The target is large ribosomal subunit protein bL17 from Mesomycoplasma hyopneumoniae.

Target sequence: MANPHQIYRHDAAWDRQVFRSLATSLILHGHIKTTLDRAKRLRSVVEKLITKAKKNDLAARRQILSFLYGQKTKAGIKVMPYLFNKVAPRYQERNGGYTRIVRIPSRLGDNSKMAIIELV

Starting antibody Fv, numbered sequentially along each chain: VH: QVQLVQSGAEVKKPGSSVKVSCKASGGTDDNAAYSWVRQAPGQGLEYLGYIIPLFDVENYNEKFKGRVTITADKSTSTAYMELSSLRSEDTAVYYCARPQTRRLIGGAGFGVWGQGTMVTVSS VL: DVVMTQSPLSLPVTLGQPASISCRSSQSLDPRLSRELLNWFQQRPGQSPRRLIYKASTRASGVPDRFSGSGSGTDFTLKISRVEAEDVGVYYCMQNVFLLATFGQGTKLEIK

Computed backbone of the complex, before any changes:
């Protein structure tokens, strides 16, 4: 009987951890380069986080912490106060539309559709 | 109050190349994207392409593919546009543009414009 | 390729009267991909272009409130409520939703 070597796909836990890291980076740095598909997903998540952070109450802090929970890096620790104290106040007079996606040329190698997502 | 100052006017022969500079000053963020636009005499605006130095990303209008190269020097806050194999129809004013420093790193920001550089291609 | 079409191309206007410039894109501008959909620029004679409007309807800093922008999808409009002598020049719309920005042909506004 053969013992086939298998190529494993990323699992859901891996995908969630990468996605939290992208959200943290976008909030802290204001811009990231990623795939177009990830940028579209990230837009929905981050705009919801900003909307919650604008309320700036205990419930909002708990909900945002649960989205970002598991980040034990310096960036993960810094993102909560940065979101509430720097990012959310910027958008107090705006309802939605906190991000922009700009397509850029496809990545060499796998020809992935690429984009930059930034906070406006 | 970011300002963009471009290099001076140039007169070129057909088949040669031109390199126009665009220096940013006044509270600049070295991460800004730089765009290049041209305007032939009596004509409208035509987009050439952009560079996003932070990510080493550049993109060009297909019309100019192979003839245009856009670069940046972050240490001097200067972007460059080089157009090769010049033709008489390349006679135009060349503008650079970028976003204002405090808001955006975005590919198509046009909040600040340079003064323009006239390039004349004559045989 | 996204084509931006302006109308009219020439716009003679009496001082103090309103003016309206139309811009149509060949493809619907998707607000989910970009929130800075449509821009309007003014180019006075002998000067660099200057941004008047971004996000279809947001005035840039220092732009008088007689300028307003509206529209969505494929149809956009720039309005000047009362034209002044300093408004002479060429007006361009521009989309920046897709990979590369594209401009309309321009509308030359003149006092008549």

All structures and outcomes here are computed predictions, not measurements.

When heavy-chain G107L and light-chain N96D are applied, predicted binding stays about the same. The variant adds bulk to CDR-H3 and a negative charge to CDR-L3, but neither it nor the starting design settles into a reliable pose, so there are no contacts to compare. The starting design remains the parent, the best design so far on which the next variant is built.

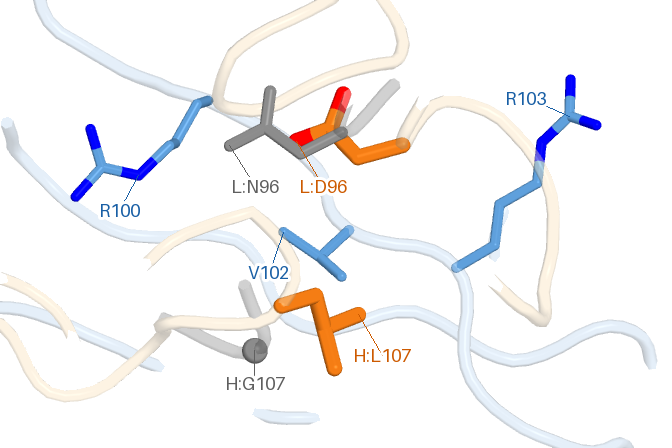
Heavy-chain G107L and light-chain N96D near target Arg100, Val102 and Arg103, with old side chains in gray, new ones in orange and target residues in blue. Dashes in these pictures mark polar contacts in a single prediction; a bond that most other predictions lack is treated as absent in the text.

With heavy-chain G106A and A108G, the modelled complex seems more loosely bound. The pair effectively moves a methyl group two places back along CDR-H3. Glycine allows backbone angles that alanine disfavors, so its placement may matter, though the docking is too uncertain to show this.

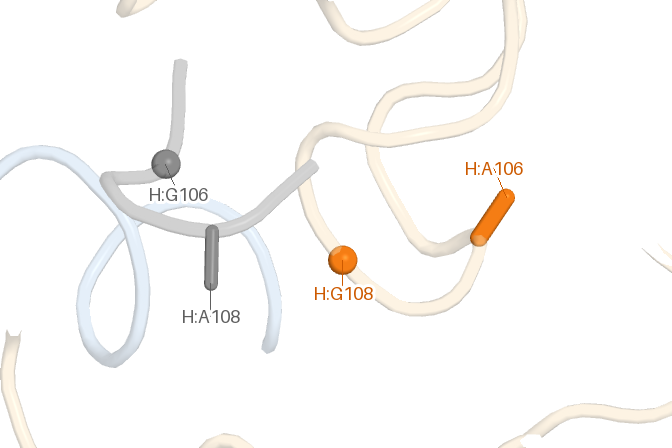
Heavy-chain G106A and A108G, with the old binder laid onto the new pose and no target residue close enough to draw.

Heavy-chain V57L with G106Y gets flagged for a predicted affinity loss. Both changes enlarge a side chain, one in CDR-H2 and one in CDR-H3. Losing heavy-chain Gly106 is a feature shared with the previous variant, but there is still no dependable pose to explain the result.

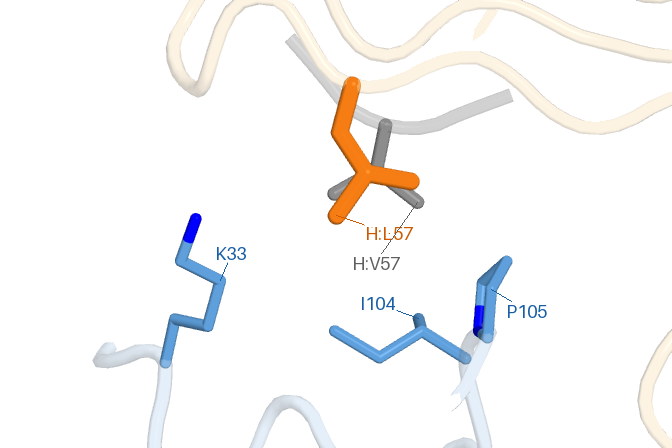
Heavy-chain V57L near target Lys33, Ile104 and Pro105.

For heavy-chain E58V and light-chain R32W, the predicted direction of binding is upward. A credible pose now appears, in which light-chain Trp32 in CDR-L1 rests against target Lys40 and heavy-chain Val58 in CDR-H2 just grazes target Pro105. An indole can lie along a lysine's hydrocarbon stem without the repulsion an arginine would bring. That is a plausible contribution, although the two changes cannot be separated. Both carry forward into the new parent.

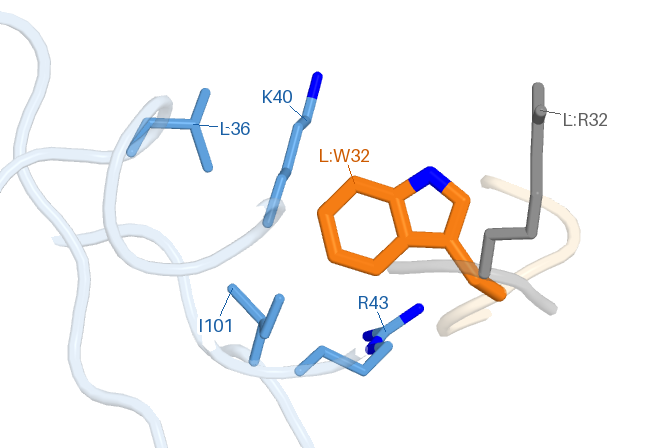
Light-chain R32W among target Leu36, Lys40, Arg43 and Ile101.

When heavy-chain A33F and F55Y are applied, binding is expected to strengthen. In CDR-H2, Phe55 already lies against target Ile32, Lys33 and Ile116. Tyr55 keeps that packing and adds both packing and a hydrogen bond with target His31, while a backbone hydrogen bond to Lys33 drops out. Tyrosine seems suited to a patch with both greasy and polar partners.

Elsewhere, heavy-chain Ile105 gains contact with target Arg100, heavy-chain Ile52 loses its packing against target Ile116, and light-chain Leu99 shifts from target Arg103 and Ile104 to Val102. Heavy-chain position 33, in CDR-H1, has no consistent target contact before or after, but could act indirectly. This variant becomes the parent.

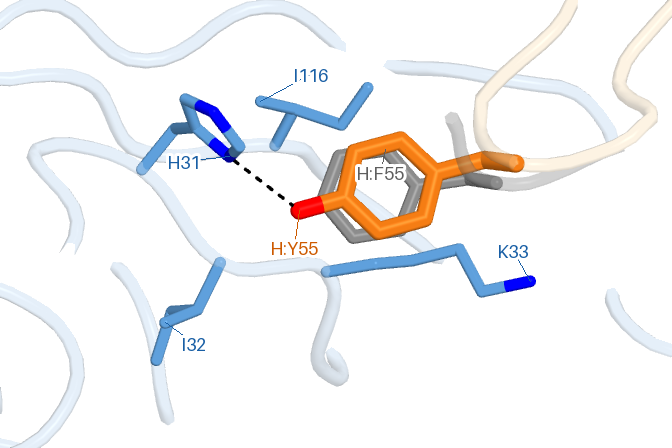
Heavy-chain F55Y with target His31, Ile32, Lys33 and Ile116.

With light-chain W32R and F98N, the modelled complex seems about as tightly bound as the parent. Trp32's backbone hydrogen bond to target Arg43 gives way to an arginine lying against Arg43, which brings two positive charges together. In CDR-L3, Asn98 trades phenylalanine's packing against target Arg103 for a hydrogen bond to that residue's backbone. Heavy-chain Tyr55 and Gly106 also gain backbone hydrogen bonds, to target Lys33 and Arg100 respectively. Gains and costs may cancel, and the parent stays.

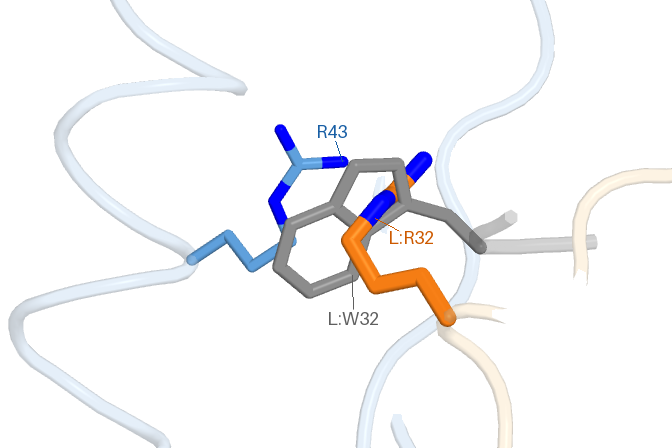
Light-chain W32R beside target Arg43, with the old binder laid onto the new pose.

The flag on heavy-chain I52V and light-chain L99Y is a large predicted affinity loss. Val52 in CDR-H2 sits against target Ile116, which isoleucine only brushes in the parent. In CDR-L3, Tyr99 gives up leucine's contact with target Val102 and instead reaches Ile104 and Pro105, hydrogen bonding to Ser106. These new contacts do not explain the drop, though a compact aliphatic side chain may simply fit better beside Val102.

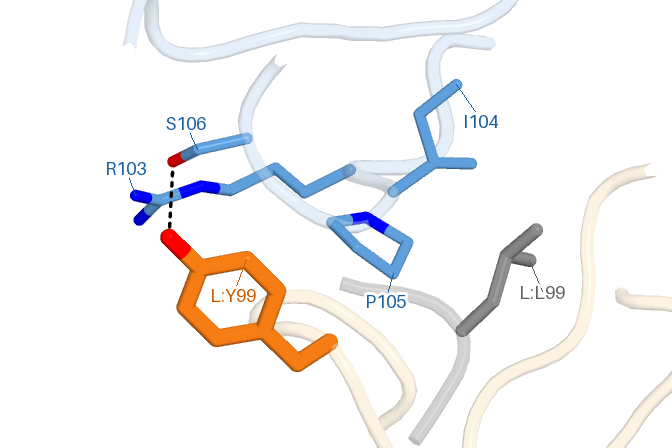
Light-chain L99Y near target Arg103, Ile104, Pro105 and Ser106, with the old binder overlaid on the new pose.

Heavy-chain Y55T and G107Q send predicted binding sharply downward. The variant has no reliable pose. Threonine keeps a hydroxyl but lacks the ring with which Tyr55 spans target His31, Ile32, Lys33 and Ile116, so lost packing is a likely cause. Gly107 only skims target Arg100, but glutamine there could also disturb CDR-H3.

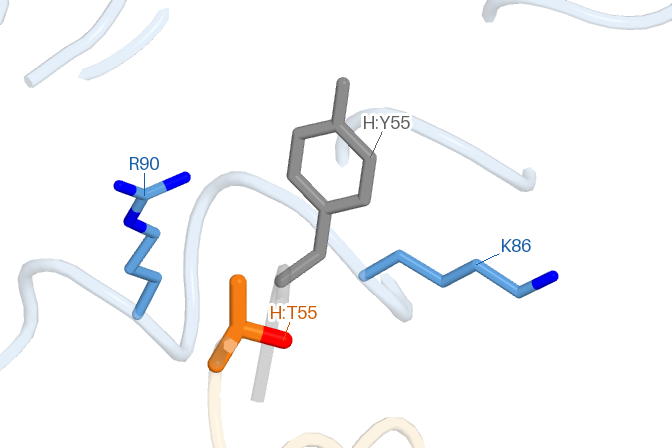
Heavy-chain Y55T with target Lys86 and Arg90, the old binder overlaid on the new pose.

When heavy-chain L104I and light-chain L33I are applied, binding is expected to hold roughly steady. In CDR-H3, Ile104 keeps the contact with target His31 and the backbone hydrogen bond to Glu118 but loses Ile116. In CDR-L1, Ile33 keeps target Ile101, adds packing against Lys40 and Arg103, and makes backbone hydrogen bonds with Arg43 and Ile101. Light-chain Asp30 gains a salt bridge to target Arg103, while heavy-chain Tyr55 loses its packing against His31. A longer contact list brings no clear benefit here, and neither change is kept.

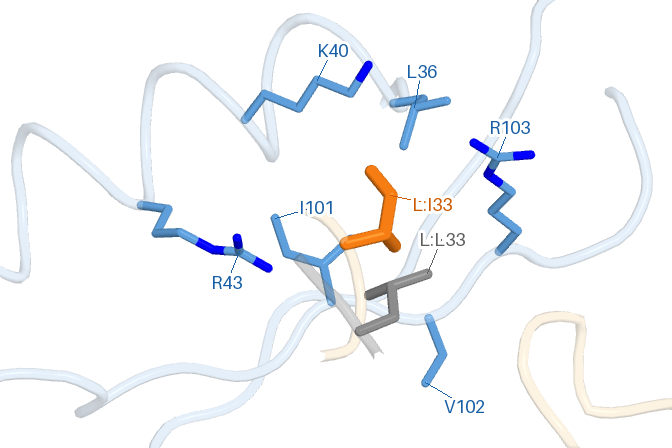
Light-chain L33I among target Leu36, Lys40, Arg43, Ile101 and Arg103.

With heavy-chain Y50R and R103V, the modelled complex seems far more loosely bound. In the parent, CDR-H3 Arg103 hydrogen bonds to the backbone of target Leu119 and Val120 and leans on Val120. Valine's side chain cannot make those bonds. Tyr50 in CDR-H2 lightly touches target Ile104 and Pro105, and arginine would put a charge beside those nonpolar residues. Either change could account for the variant's failure to dock convincingly.

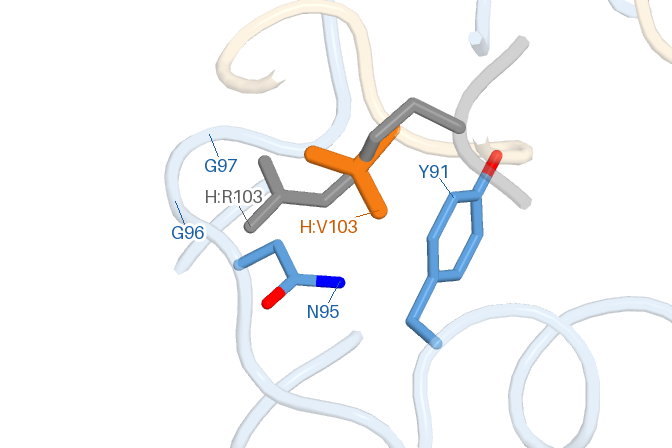
Heavy-chain R103V with target Tyr91, Asn95, Gly96 and Gly97, the old binder overlaid on the new pose.

Heavy-chain G106Y with light-chain V97N is flagged for a large loss of predicted affinity. The parent's Gly106 makes a backbone hydrogen bond to target Glu118, while Val97 in CDR-L3 only grazes target Val102 and Arg103. No trustworthy pose survives the changes. My inference is that this part of CDR-H3 needs glycine's small size or flexibility, which fits the earlier alanine and tyrosine variants, although each includes a second change.

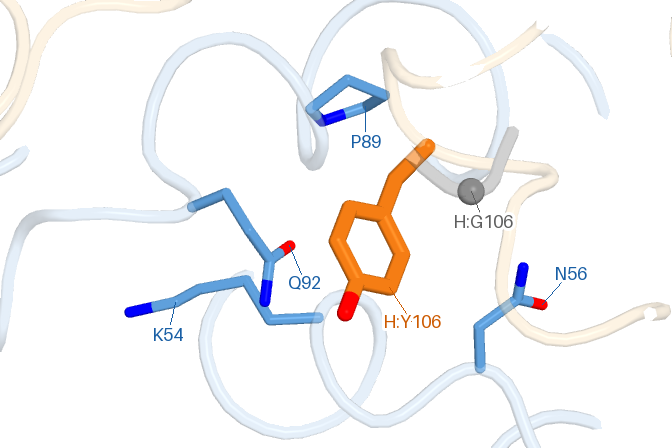
Heavy-chain G106Y with target Lys54, Asn56, Pro89 and Gln92, the old binder overlaid on the new pose.

For heavy-chain I105F and light-chain W32R, predicted binding moves downward. Phe105 in CDR-H3 retains isoleucine's contacts with target Arg100, Val102 and Glu118, including the backbone hydrogen bond, and adds Ile116. Light-chain Arg32 again replaces a hydrogen bond to target Arg43 with a like-charge approach, this time without packing against it. Repulsion is a reasonable suspect, but W32R is tolerated alongside F98N, so the bulkier ring may share the blame.

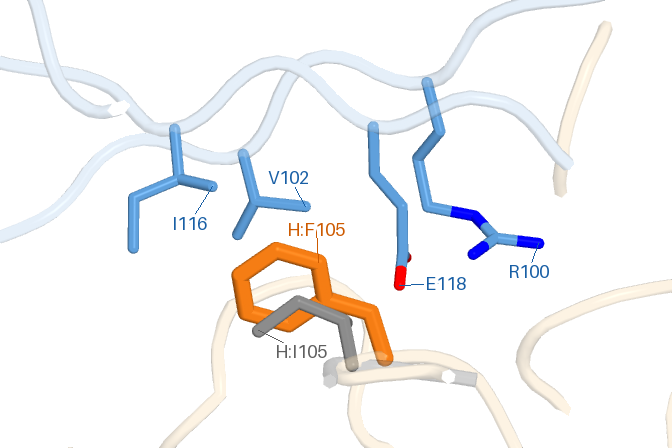
Heavy-chain I105F with target Arg100, Val102, Ile116 and Glu118.

When heavy-chain Y50W and light-chain K55Q are applied, binding is expected to weaken greatly. Locally both look reasonable: Trp50 turns a glancing contact with target Pro105 into packing, and Gln55 in CDR-L2 removes a positive charge near target Arg94. However, heavy-chain Tyr55 loses its packing against target His31 and Ile116, and light-chain Trp32 loses its hydrogen bond to target Arg43. The larger ring may nudge the antibody away from its better contacts.

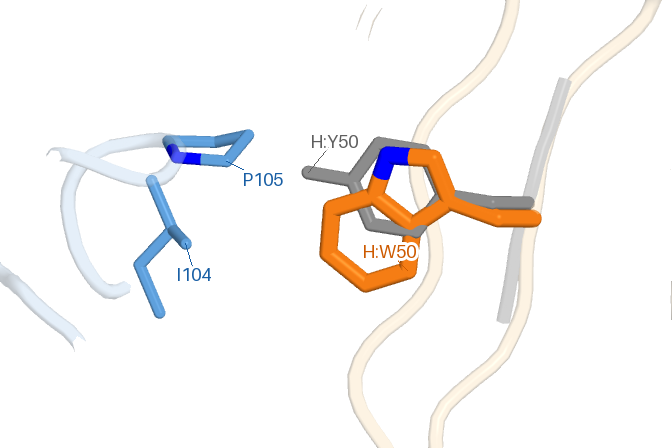
Heavy-chain Y50W beside target Ile104 and Pro105, with the old binder laid onto the new pose.

With heavy-chain I105K and light-chain E36L, the computed complex seems much more loosely bound. Both parent residues touch target Arg100: Ile105 packs against it as well as Val102 and Glu118, and Glu36 in CDR-L1 forms a salt bridge with it. The changes remove that arginine's acidic partner and introduce a positive neighbor, which could explain why the pose becomes uncertain.

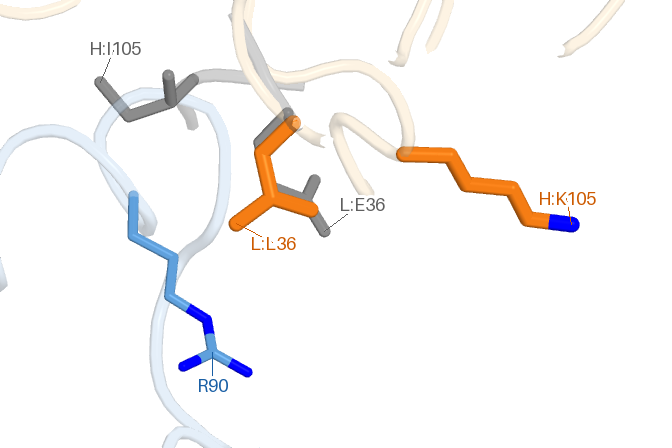
Heavy-chain I105K and light-chain E36L with target Arg90, the old binder overlaid on the new pose.

The flag on heavy-chain L54I and light-chain F98D is a predicted affinity gain. Asp98 keeps phenylalanine's packing against target Arg103 and adds a hydrogen bond to its backbone. The earlier asparagine makes that bond without the packing, and aspartate's negative charge may also suit this basic surface, though no salt bridge is seen. Heavy-chain position 54 in CDR-H2 only brushes target His31 either way, but nearby heavy-chain Ile52 regains its packing against target Ile116, so both changes may contribute. Both go into the new parent.

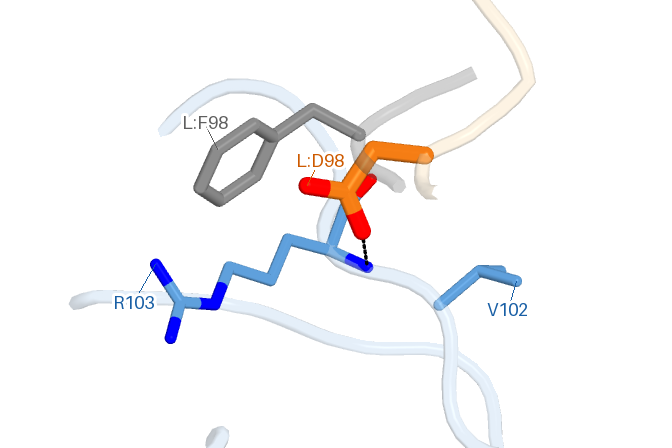
Light-chain F98D beside target Val102 and Arg103.

Heavy-chain Y50D and light-chain L33Y take predicted binding steeply downward. Asp50 loses tyrosine's light contacts with target Arg103, Ile104 and Pro105, while Tyr33 leaves target Ile101 for Leu36 and Arg103. Packing is also lost between light-chain Asp98 and target Arg103, and between heavy-chain Tyr55 and target His31. Arginine, tryptophan and aspartate at heavy-chain position 50 all accompany large losses, hinting that tyrosine helps shape the binding surface, though it is never replaced alone.

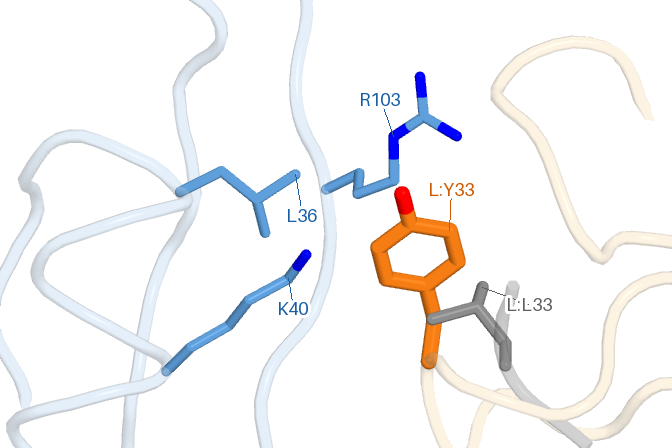
Light-chain L33Y near target Leu36, Lys40 and Arg103, with the old binder laid onto the new pose.

When heavy-chain I52A and V57E are applied, predicted binding weakens severely. In the parent, these CDR-H2 residues make hydrophobic contacts, Ile52 with target Ile116 and Val57 with target Ile104. Alanine probably leaves a gap at the first, and glutamate would press a charge against the second. The variant has no dependable pose, and the parent stands.

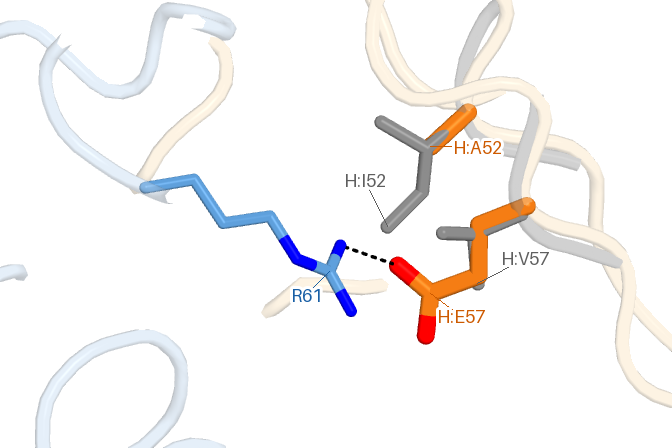
Heavy-chain V57E and I52A with target Arg61, the old binder overlaid on the new pose.

The best design overall carries heavy-chain A33F, L54I, F55Y and E58V with light-chain R32W and F98D. Its predicted binding is far better than that of the start, and its interface is modelled with moderate confidence.

Its sequence: VH: QVQLVQSGAEVKKPGSSVKVSCKASGGTDDNAFYSWVRQAPGQGLEYLGYIIPIYDVVNYNEKFKGRVTITADKSTSTAYMELSSLRSEDTAVYYCARPQTRRLIGGAGFGVWGQGTMVTVSS VL: DVVMTQSPLSLPVTLGQPASISCRSSQSLDPWLSRELLNWFQQRPGQSPRRLIYKASTRASGVPDRFSGSGSGTDFTLKISRVEAEDVGVYYCMQNVDLLATFGQGTKLEIK

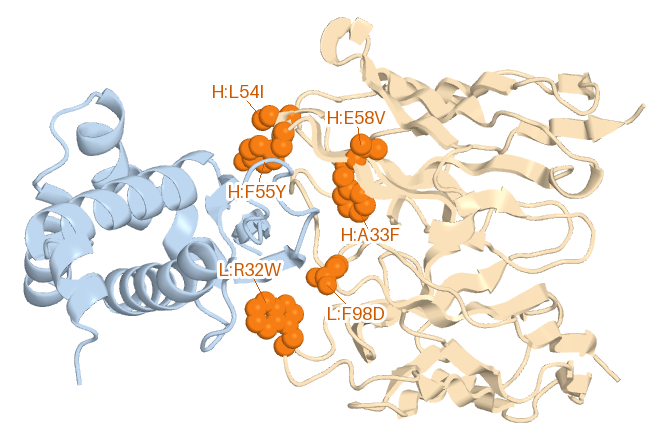
The whole final complex, with the target in pale blue, the binder in pale orange and side chains that differ from the start as orange spheres.

Against this target, the predictions favor hydrophobic packing across the strands, secured by hydrogen bonds that often involve backbone. In heavy-chain CDR-H2, that means tyrosine at 55 against target His31, Ile32, Lys33 and Ile116, branched nonpolar residues at 52 and 57 for target Ile116 and Ile104, and Tyr50 left in place. In CDR-H3, they favor Arg103 reaching the target's C-terminal backbone, leucine or isoleucine at 104, isoleucine at 105 and glycine at 106, with the backbone of the last three holding target Glu118.

On the light chain, the favored set is tryptophan at 32 by target Lys40, leucine or isoleucine at 33 on target Ile101, aspartate at 98 by target Arg103 and leucine at 99 on target Val102.

Because the changes come in pairs, what to avoid is also an inference. The predictions lean against shrinking heavy-chain Tyr55, adding a side chain at heavy-chain Gly106, charging the hydrophobic contacts or removing the acidic partner of target Arg100. They also disfavor swapping the aliphatic contact residues for aromatics, even when the larger ring touches more of the target.